# Fitting an antibody Fv to a bacterial immunity protein

This site asks a binder to satisfy opposite charges and cover nonpolar surface at once. Its helices, strands and loops place acidic and basic side chains among aromatic rings, and any charge that loses its surrounding water needs a replacement partner. The target is a bacterial Immunity protein 63 domain-containing protein. All structures and binding outcomes described here come from computational prediction, not measurement.

Target sequence: MNREELKQKLEELNVYPGFYSLNGELLPDRIVLNHNYDKWEVFYFDERGNRDSEKTFSSENDACNYIYRYFIRQKGI

Starting Fv: VH: EVQLVQSGAEVKKPGSSVKVSCKASGYTSTLLYLHWVRQAPGQGLEWIGEIDSYIGKTKYNQKFKDRATLTVDKSTSTAYMELSSLRSEDTAVYYCARRLGGPFSYGLAVWGQGTLVTVSS VL: DIQMTQSPSSVSASVGDRVTITCKASQSISNNLAWYQQKPGKSPKLLIYKGSNLESGVPSRFSDSGSGTDFTLTISSLQPEDFATYFCQQWYSYTLTFGGGTKVEIK

Co-folded model of the target and the binder:
């Protein structure tokens, strides 16, 4: 799964677009997916500018699947 | 601690507009996703819309989309709700509200004190 | 829009009573529900969000149950400060909707 596929799947789940940033943009109160050289970073960016629950993946597929499973759990599915 | 402080009560004539302010204090970046909700006397709660305070993106209840305008001044941490073409049925207390930050914080945990808008001739 | 239907519209109860309020959604909302308390002249206060998560400082006598379309708020032993109007609200769709409210009055 790539970022475009992830975005489509999150829209199908009715996940509010304001809960995620898939282009690395550091926007508060959302899950951020950032591509940093050879790794893919996933974290919650809070109101104070802290990165919470940061995970690092070697592939876009693994990072996107992590985010998808995260929001499935949030929705209670 | 986040607090939302709203502008004072207003009395308006039918056909005019009102602009209610909502100022955040406490944290840096304290507005987040700000919601506007109204309550007519003796009635329930009605969602007007929301604004993403960082990118300015708005979403409206279809009922209000042609008359309501939500804006934010990030430099003052102040949000505004403007309602045009006022009628007597727009008499209500208008609230701003937001959730607490966090990936599991879905409820509106912080509310302004409310702004009474009275529309009468 | 997702309609939220609350019942009863009012209930008379005594201190110490168990009070149950129901909320029904017009379609499945999974567990994306919140409950609010409102006293006259005051702003709503969040009690419970996302199916059984108590807001900080909310007494444990408040609980909810349900998922999908049918939800209940329970006050296990009513206290004097609990006489208020209670609202449910769904977060499932991008358009937020509230129940009509349930007024809990002293008997």

Numbering runs sequentially along each chain and follows no antibody scheme. Binder residues are labelled VH or VL, and unlabelled residues belong to the target. Each mutant derives from the best design so far, the incumbent.

## 1. VH Leu32Tyr, Arg98Leu, Phe104Tyr; VL Ser30Ile

VH Leu32 rests against Asp29 and Glu47, VH Arg98 forms a salt bridge with Glu47, and VH Phe104 contacts Gln74. VL Ser30 hydrogen-bonds to the Lys75 backbone. With all four replaced, predicted affinity worsens. No reliable pose emerges, and the mutant cannot separate their effects.

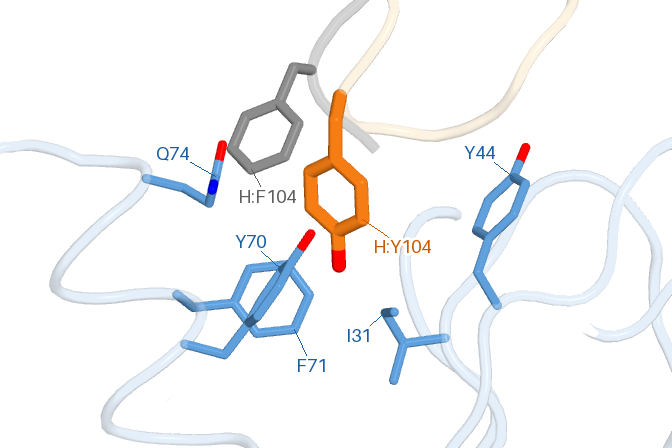
VH Phe104Tyr near Tyr44, Tyr70, Phe71 and Gln74, with the old side chain gray, the new one orange and target residues blue. The close-ups each come from a single predicted structure, whose polar contacts are dashed; the text follows the consensus of the predictions, so the two can differ.

## 2. VL Tyr92Gly

VL Tyr92, in CDR-L3, only grazes Asn14 and Lys75. Versus the incumbent, the mutant is predicted to bind worse. Its placement is uncertain, and such light contacts explain little, although glycine may make the loop too flexible.

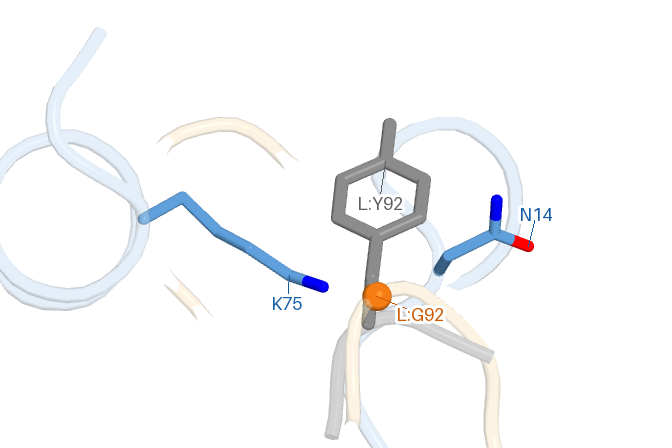
VL Tyr92Gly laid onto the earlier pose, beside Asn14 and Lys75.

## 3. VH Leu32Lys

VH Leu32, in CDR-H1, lies against the acidic Asp29 and Glu47. Upon mutation to lysine, the complex is expected to form less readily. No dependable geometry results. Despite the neighbouring acids, compact nonpolar packing may suit this spot better than a flexible cation.

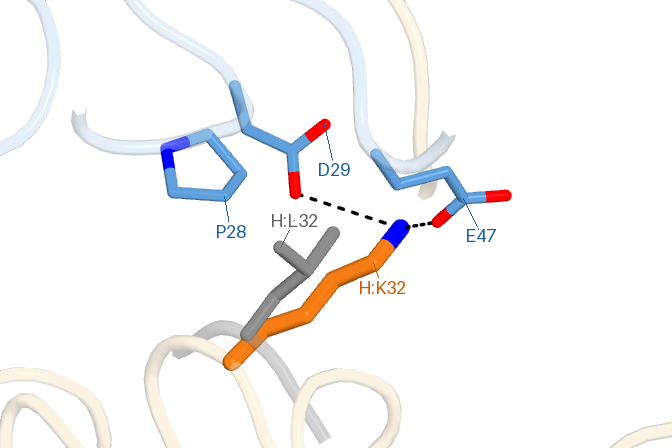
VH Leu32Lys with Pro28, Asp29 and Glu47.

## 4. VH Tyr106Arg

VH Tyr106, in CDR-H3, packs against Phe19 and Gln74 and hydrogen-bonds to the latter. For the modelled complex, arginine here is an affinity-reducing change. Its contacts are unresolved, but a charged guanidinium probably substitutes poorly for a ring beside Phe19.

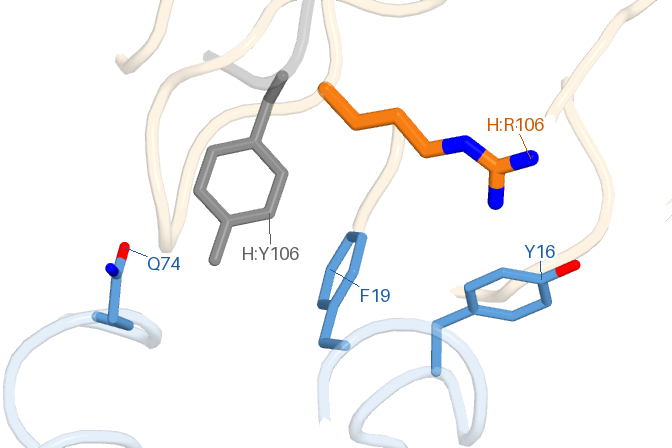
VH Tyr106Arg superimposed on the earlier pose, with Tyr16, Phe19 and Gln74.

## 5. VH Arg98Leu

VH Arg98, the CDR-H3 partner of Glu47, now changes alone. The prediction is that binding goes down. No clear pose is found, but leucine cannot form the salt bridge, a loss that may also contribute to mutant 1.

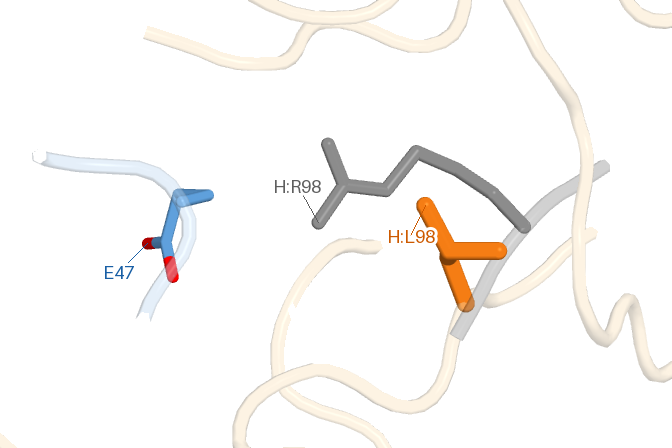
VH Arg98Leu beside Glu47.

## 6. VL Asn32Asp

VL Asn32, in CDR-L1, brushes Gln74 and Lys75. With aspartate in place, predicted affinity improves. VL Asp32 forms a salt bridge with Lys75, and elsewhere VH Thr30 gains a hydrogen bond to Glu47. The likely benefit is complementary charge with almost no change in shape. This mutant becomes the incumbent.

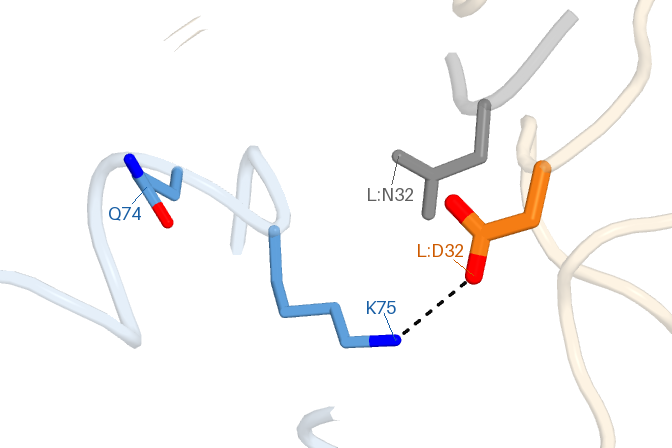
VL Asn32Asp with Gln74 and Lys75.

## 7. VH Tyr33Phe, Leu34Ile, Ser53Thr, Leu100Lys

VH Tyr33, in CDR-H1, lies on Tyr16 and Gly18, and VH Leu100 grazes Glu47. VH Leu34 and VH Ser53 make no lasting target contact. Compared with the incumbent, the mutant is predicted to bind better, and all four mutations carry forward.

VH Phe33 keeps that packing and extends it to Arg30, while VH Lys100 still only grazes Glu47 and the other two remain out of contact. VL Tyr92 gains a backbone hydrogen bond to Asn14, and VL Lys50 loses its bond to the Gln74 backbone. Removing the hydroxyl may seat the ring better, but no single mutation can take the credit.

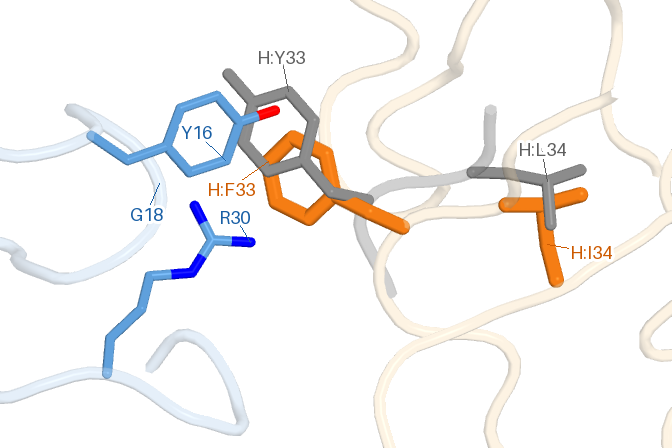
VH Tyr33Phe and Leu34Ile, with target Tyr16, Gly18 and Arg30.

## 8. VH Tyr27Lys, Phe33Trp, Gly102Leu, Pro103Asn

VH Tyr27 brushes Arg48, and VH Phe33 covers Tyr16, Gly18 and Arg30. In CDR-H3, the VH Gly102 backbone hydrogen-bonds to Asp29 and Tyr44, while VH Pro103 rests on Tyr44. Upon these mutations, the complex is predicted to form far less readily. No trustworthy pose remains. Added bulk and a reshaped glycine-proline segment are plausible causes.

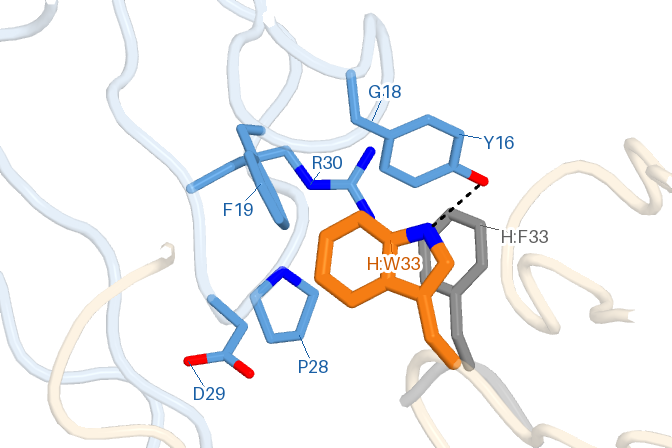
VH Phe33Trp near Tyr16, Gly18, Phe19 and Arg30.

## 9. VH Arg98Tyr

VH Arg98 still pairs with Glu47 in the incumbent. For the computed complex, tyrosine is a strongly affinity-reducing change. Its position is undetermined. Since leucine also fares poorly, the positive charge and reach of arginine probably matter more than bulk.

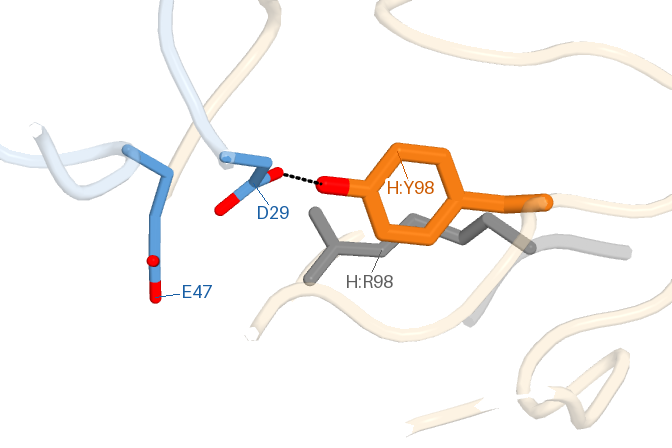
VH Arg98Tyr with Asp29 and Glu47.

## 10. VL Tyr92His

VL Tyr92 now packs against Asn14 and hydrogen-bonds to it through its own backbone. The call for histidine is that predicted binding stays about flat, so the incumbent stands. The backbone bond survives without the packing. Together with mutant 2, this suggests that supporting the loop's shape matters more than tyrosine itself.

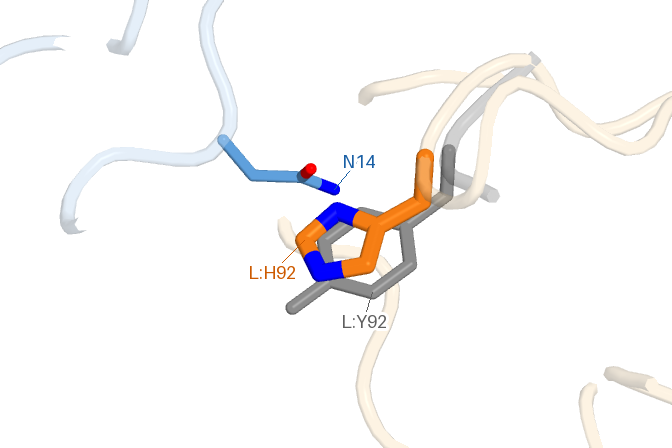
VL Tyr92His beside Asn14.

## 11. VH Phe33Pro, Ile55Thr, Lys100Glu; VL Thr95Pro

VH Phe33 covers Tyr16, Gly18 and Arg30, VH Ile55 in CDR-H2 meets Leu27, and VH Lys100 skims Glu47. VL Thr95 has no persistent target contact. With these mutations, computed affinity worsens.

VH Pro33 keeps only a faint touch on Arg30, VH Thr55 still meets Leu27, VH Glu100 brushes Asp29, and VL Pro95 stays out of contact. VH His35 gains a hydrogen bond to Tyr16, while VH Arg99 newly contacts Tyr16 and bonds to the Gly18 backbone. Losing the ring and bringing two acids together may outweigh those gains.

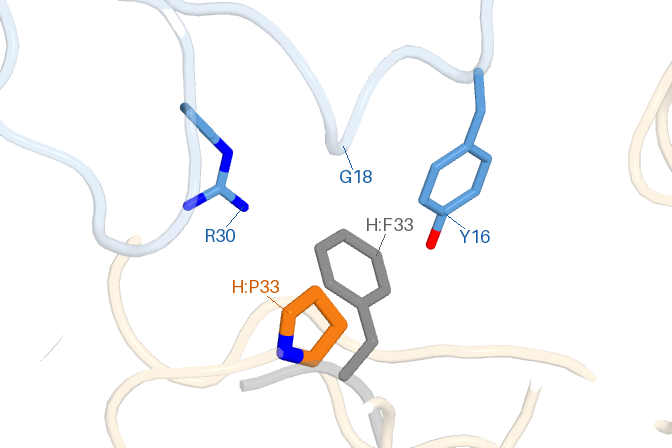
VH Phe33Pro with Tyr16, Gly18 and Arg30.

## 12. VH Leu32His, Gly101Asn, Pro103Tyr; VL Lys50Gln

VH Leu32 contacts Pro28, Asp29 and Glu47, and VH Gly101 skims Asp29, Tyr44 and Glu47. VH Pro103 rests on Tyr44, while VL Lys50 lies near the like-charged Lys75. Against the incumbent, the mutant is expected to bind far worse. It has no reliable pose. Disturbed VH packing may overwhelm any relief of lysine repulsion.

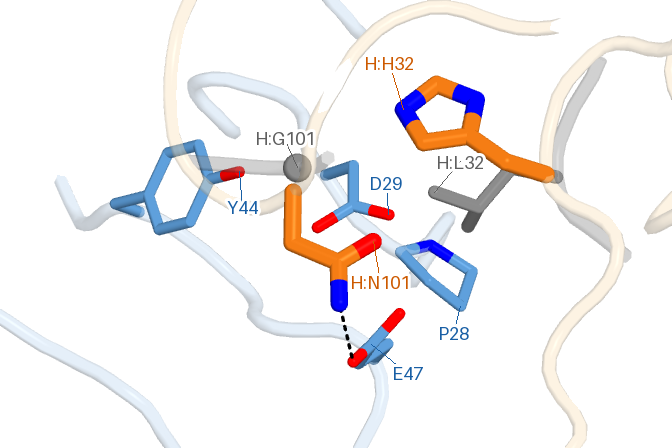
VH Leu32His and Gly101Asn, with target Pro28, Asp29, Tyr44 and Glu47.

## 13. VH Tyr27Phe, Phe33Gln, Asp52Thr; VL Tyr94Asp

VH Tyr27 grazes Arg48, VH Phe33 covers Tyr16, Gly18 and Arg30, and VH Asp52 forms a salt bridge with Arg30. VL Tyr94 lies on Tyr16 and Pro17 and hydrogen-bonds to the Val15 backbone. Upon their replacement, the modelled complex forms far less readily. New contacts cannot be assigned, but removing two packing rings and a charge partner is probably costly.

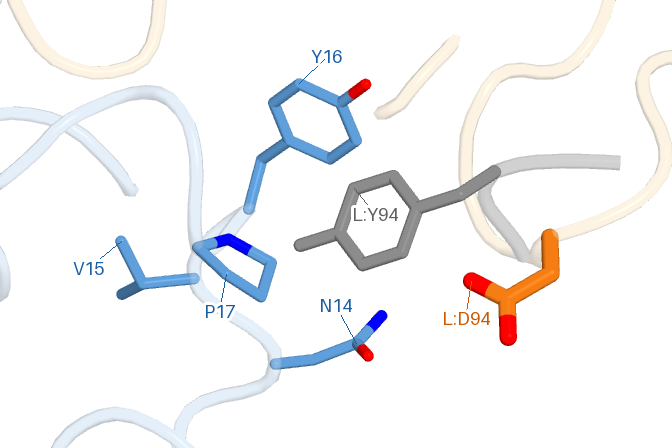
VL Tyr94Asp laid onto the earlier pose, with Asn14, Val15, Tyr16 and Pro17.

## 14. VH Thr28Arg, Leu32Arg, Glu50Trp; VL Tyr94Ser

VH Thr28 brushes Glu47, and VH Leu32 contacts Pro28, Asp29 and Glu47. VH Glu50 hydrogen-bonds to Tyr16, against which both it and VL Tyr94 pack. For the predicted complex, this combination is strongly affinity-reducing. The pose is unresolved. Tyr16 loses two of its partners, which may contribute alongside the bulky new arginines.

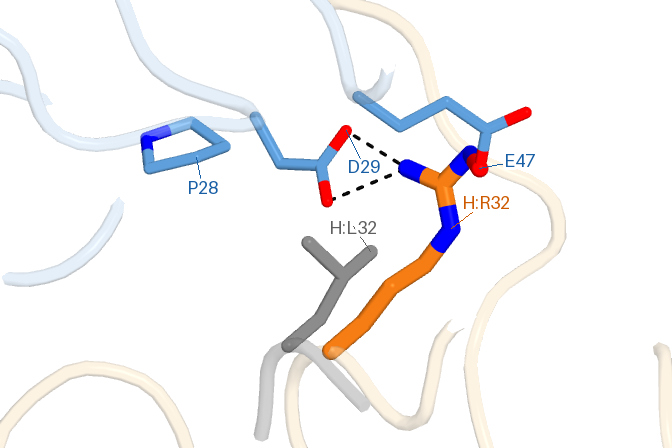
VH Leu32Arg with Pro28, Asp29 and Glu47.

## 15. VL Thr95Pro

VL Thr95, in CDR-L3, has no lasting target contact and now changes alone. The prediction is that binding goes up, making this mutant the incumbent.

Proline makes no steady contact either, but VH His35 gains a hydrogen bond to Tyr16, VH Phe104 reaches Phe19, and VL Lys50 regains its bond to the Gln74 backbone. Proline may act indirectly by stiffening the loop beside VL Tyr94. In mutant 11, the accompanying mutations apparently mask this benefit.

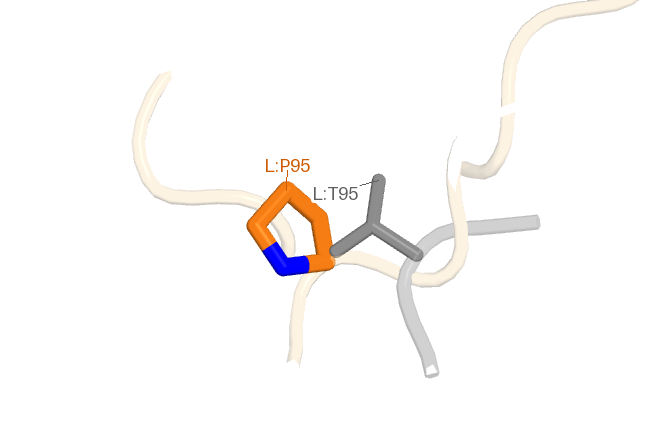
VL Thr95Pro, with no target residue near enough to draw.

## 16. VH Tyr27Arg, Tyr54Trp, Arg99Asn, Phe104Tyr

VH Tyr27 lies against Arg48, and VH Tyr54 against Leu27 and Pro28. VH Arg99 contacts Phe19 and forms a salt bridge with Asp29, while VH Phe104 sits among Phe19, Tyr70, Phe71 and Gln74. With these mutations, predicted affinity worsens sharply.

VH Arg27 and VH Asn99 lose steady contact, VH Trp54 keeps both partners, and VH Tyr104 loses Tyr70. Elsewhere, VH Leu32 leaves Glu47, and VL Lys50 shifts its bond from the Gln74 backbone to the side chain. The missing Asp29 salt bridge is a likely cause, though it is not isolated.

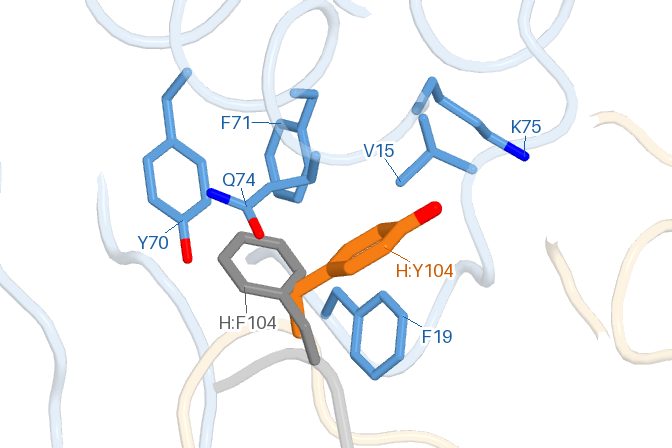
VH Phe104Tyr among Phe19, Tyr70, Phe71 and Gln74.

## The best design and what the predictions favor

Mutant 15 is the best overall, carrying VH Tyr33Phe, Leu34Ile, Ser53Thr and Leu100Lys with VL Asn32Asp and Thr95Pro. It is predicted to bind far better than the starting Fv, with moderate confidence in the modelled interface.

Final Fv: VH: EVQLVQSGAEVKKPGSSVKVSCKASGYTSTLLFIHWVRQAPGQGLEWIGEIDTYIGKTKYNQKFKDRATLTVDKSTSTAYMELSSLRSEDTAVYYCARRKGGPFSYGLAVWGQGTLVTVSS VL: DIQMTQSPSSVSASVGDRVTITCKASQSISNDLAWYQQKPGKSPKLLIYKGSNLESGVPSRFSDSGSGTDFTLTISSLQPEDFATYFCQQWYSYPLTFGGGTKVEIK

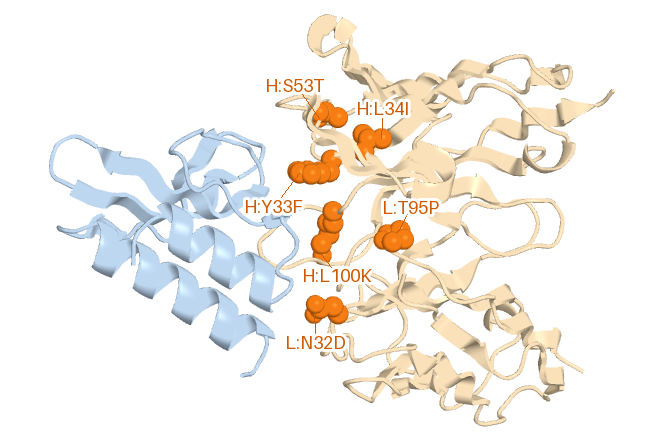
The final complex, with the target pale blue, the binder pale orange and side chains that differ from the start as orange spheres.

The predictions favor precisely paired charges: VH Arg98 with Glu47, VH Arg99 with Asp29, VH Asp52 with Arg30, and VL Asp32 with Lys75. Single mutations support the first and last pairs, while the others rest on contacts and combined mutants.

They also favor aromatic cover from Tyr16 to Phe19, supplied by VH Phe33, Phe104 and Tyr106 and by VL Trp91 and Tyr94. VH His35 and VH Glu50 add hydrogen bonds to Tyr16, and nonpolar VH Leu32 fits even beside acids. Loop shape appears to count too, with VH Gly102 and VH Pro103 against Tyr44 and proline at VL 95.

The changes to avoid, on these predictions, are neutralizing the salt-bridging arginines, trading packing rings for small or charged side chains, placing glycine at VL 92, and adding positive charge at VH 32 merely because acids lie nearby.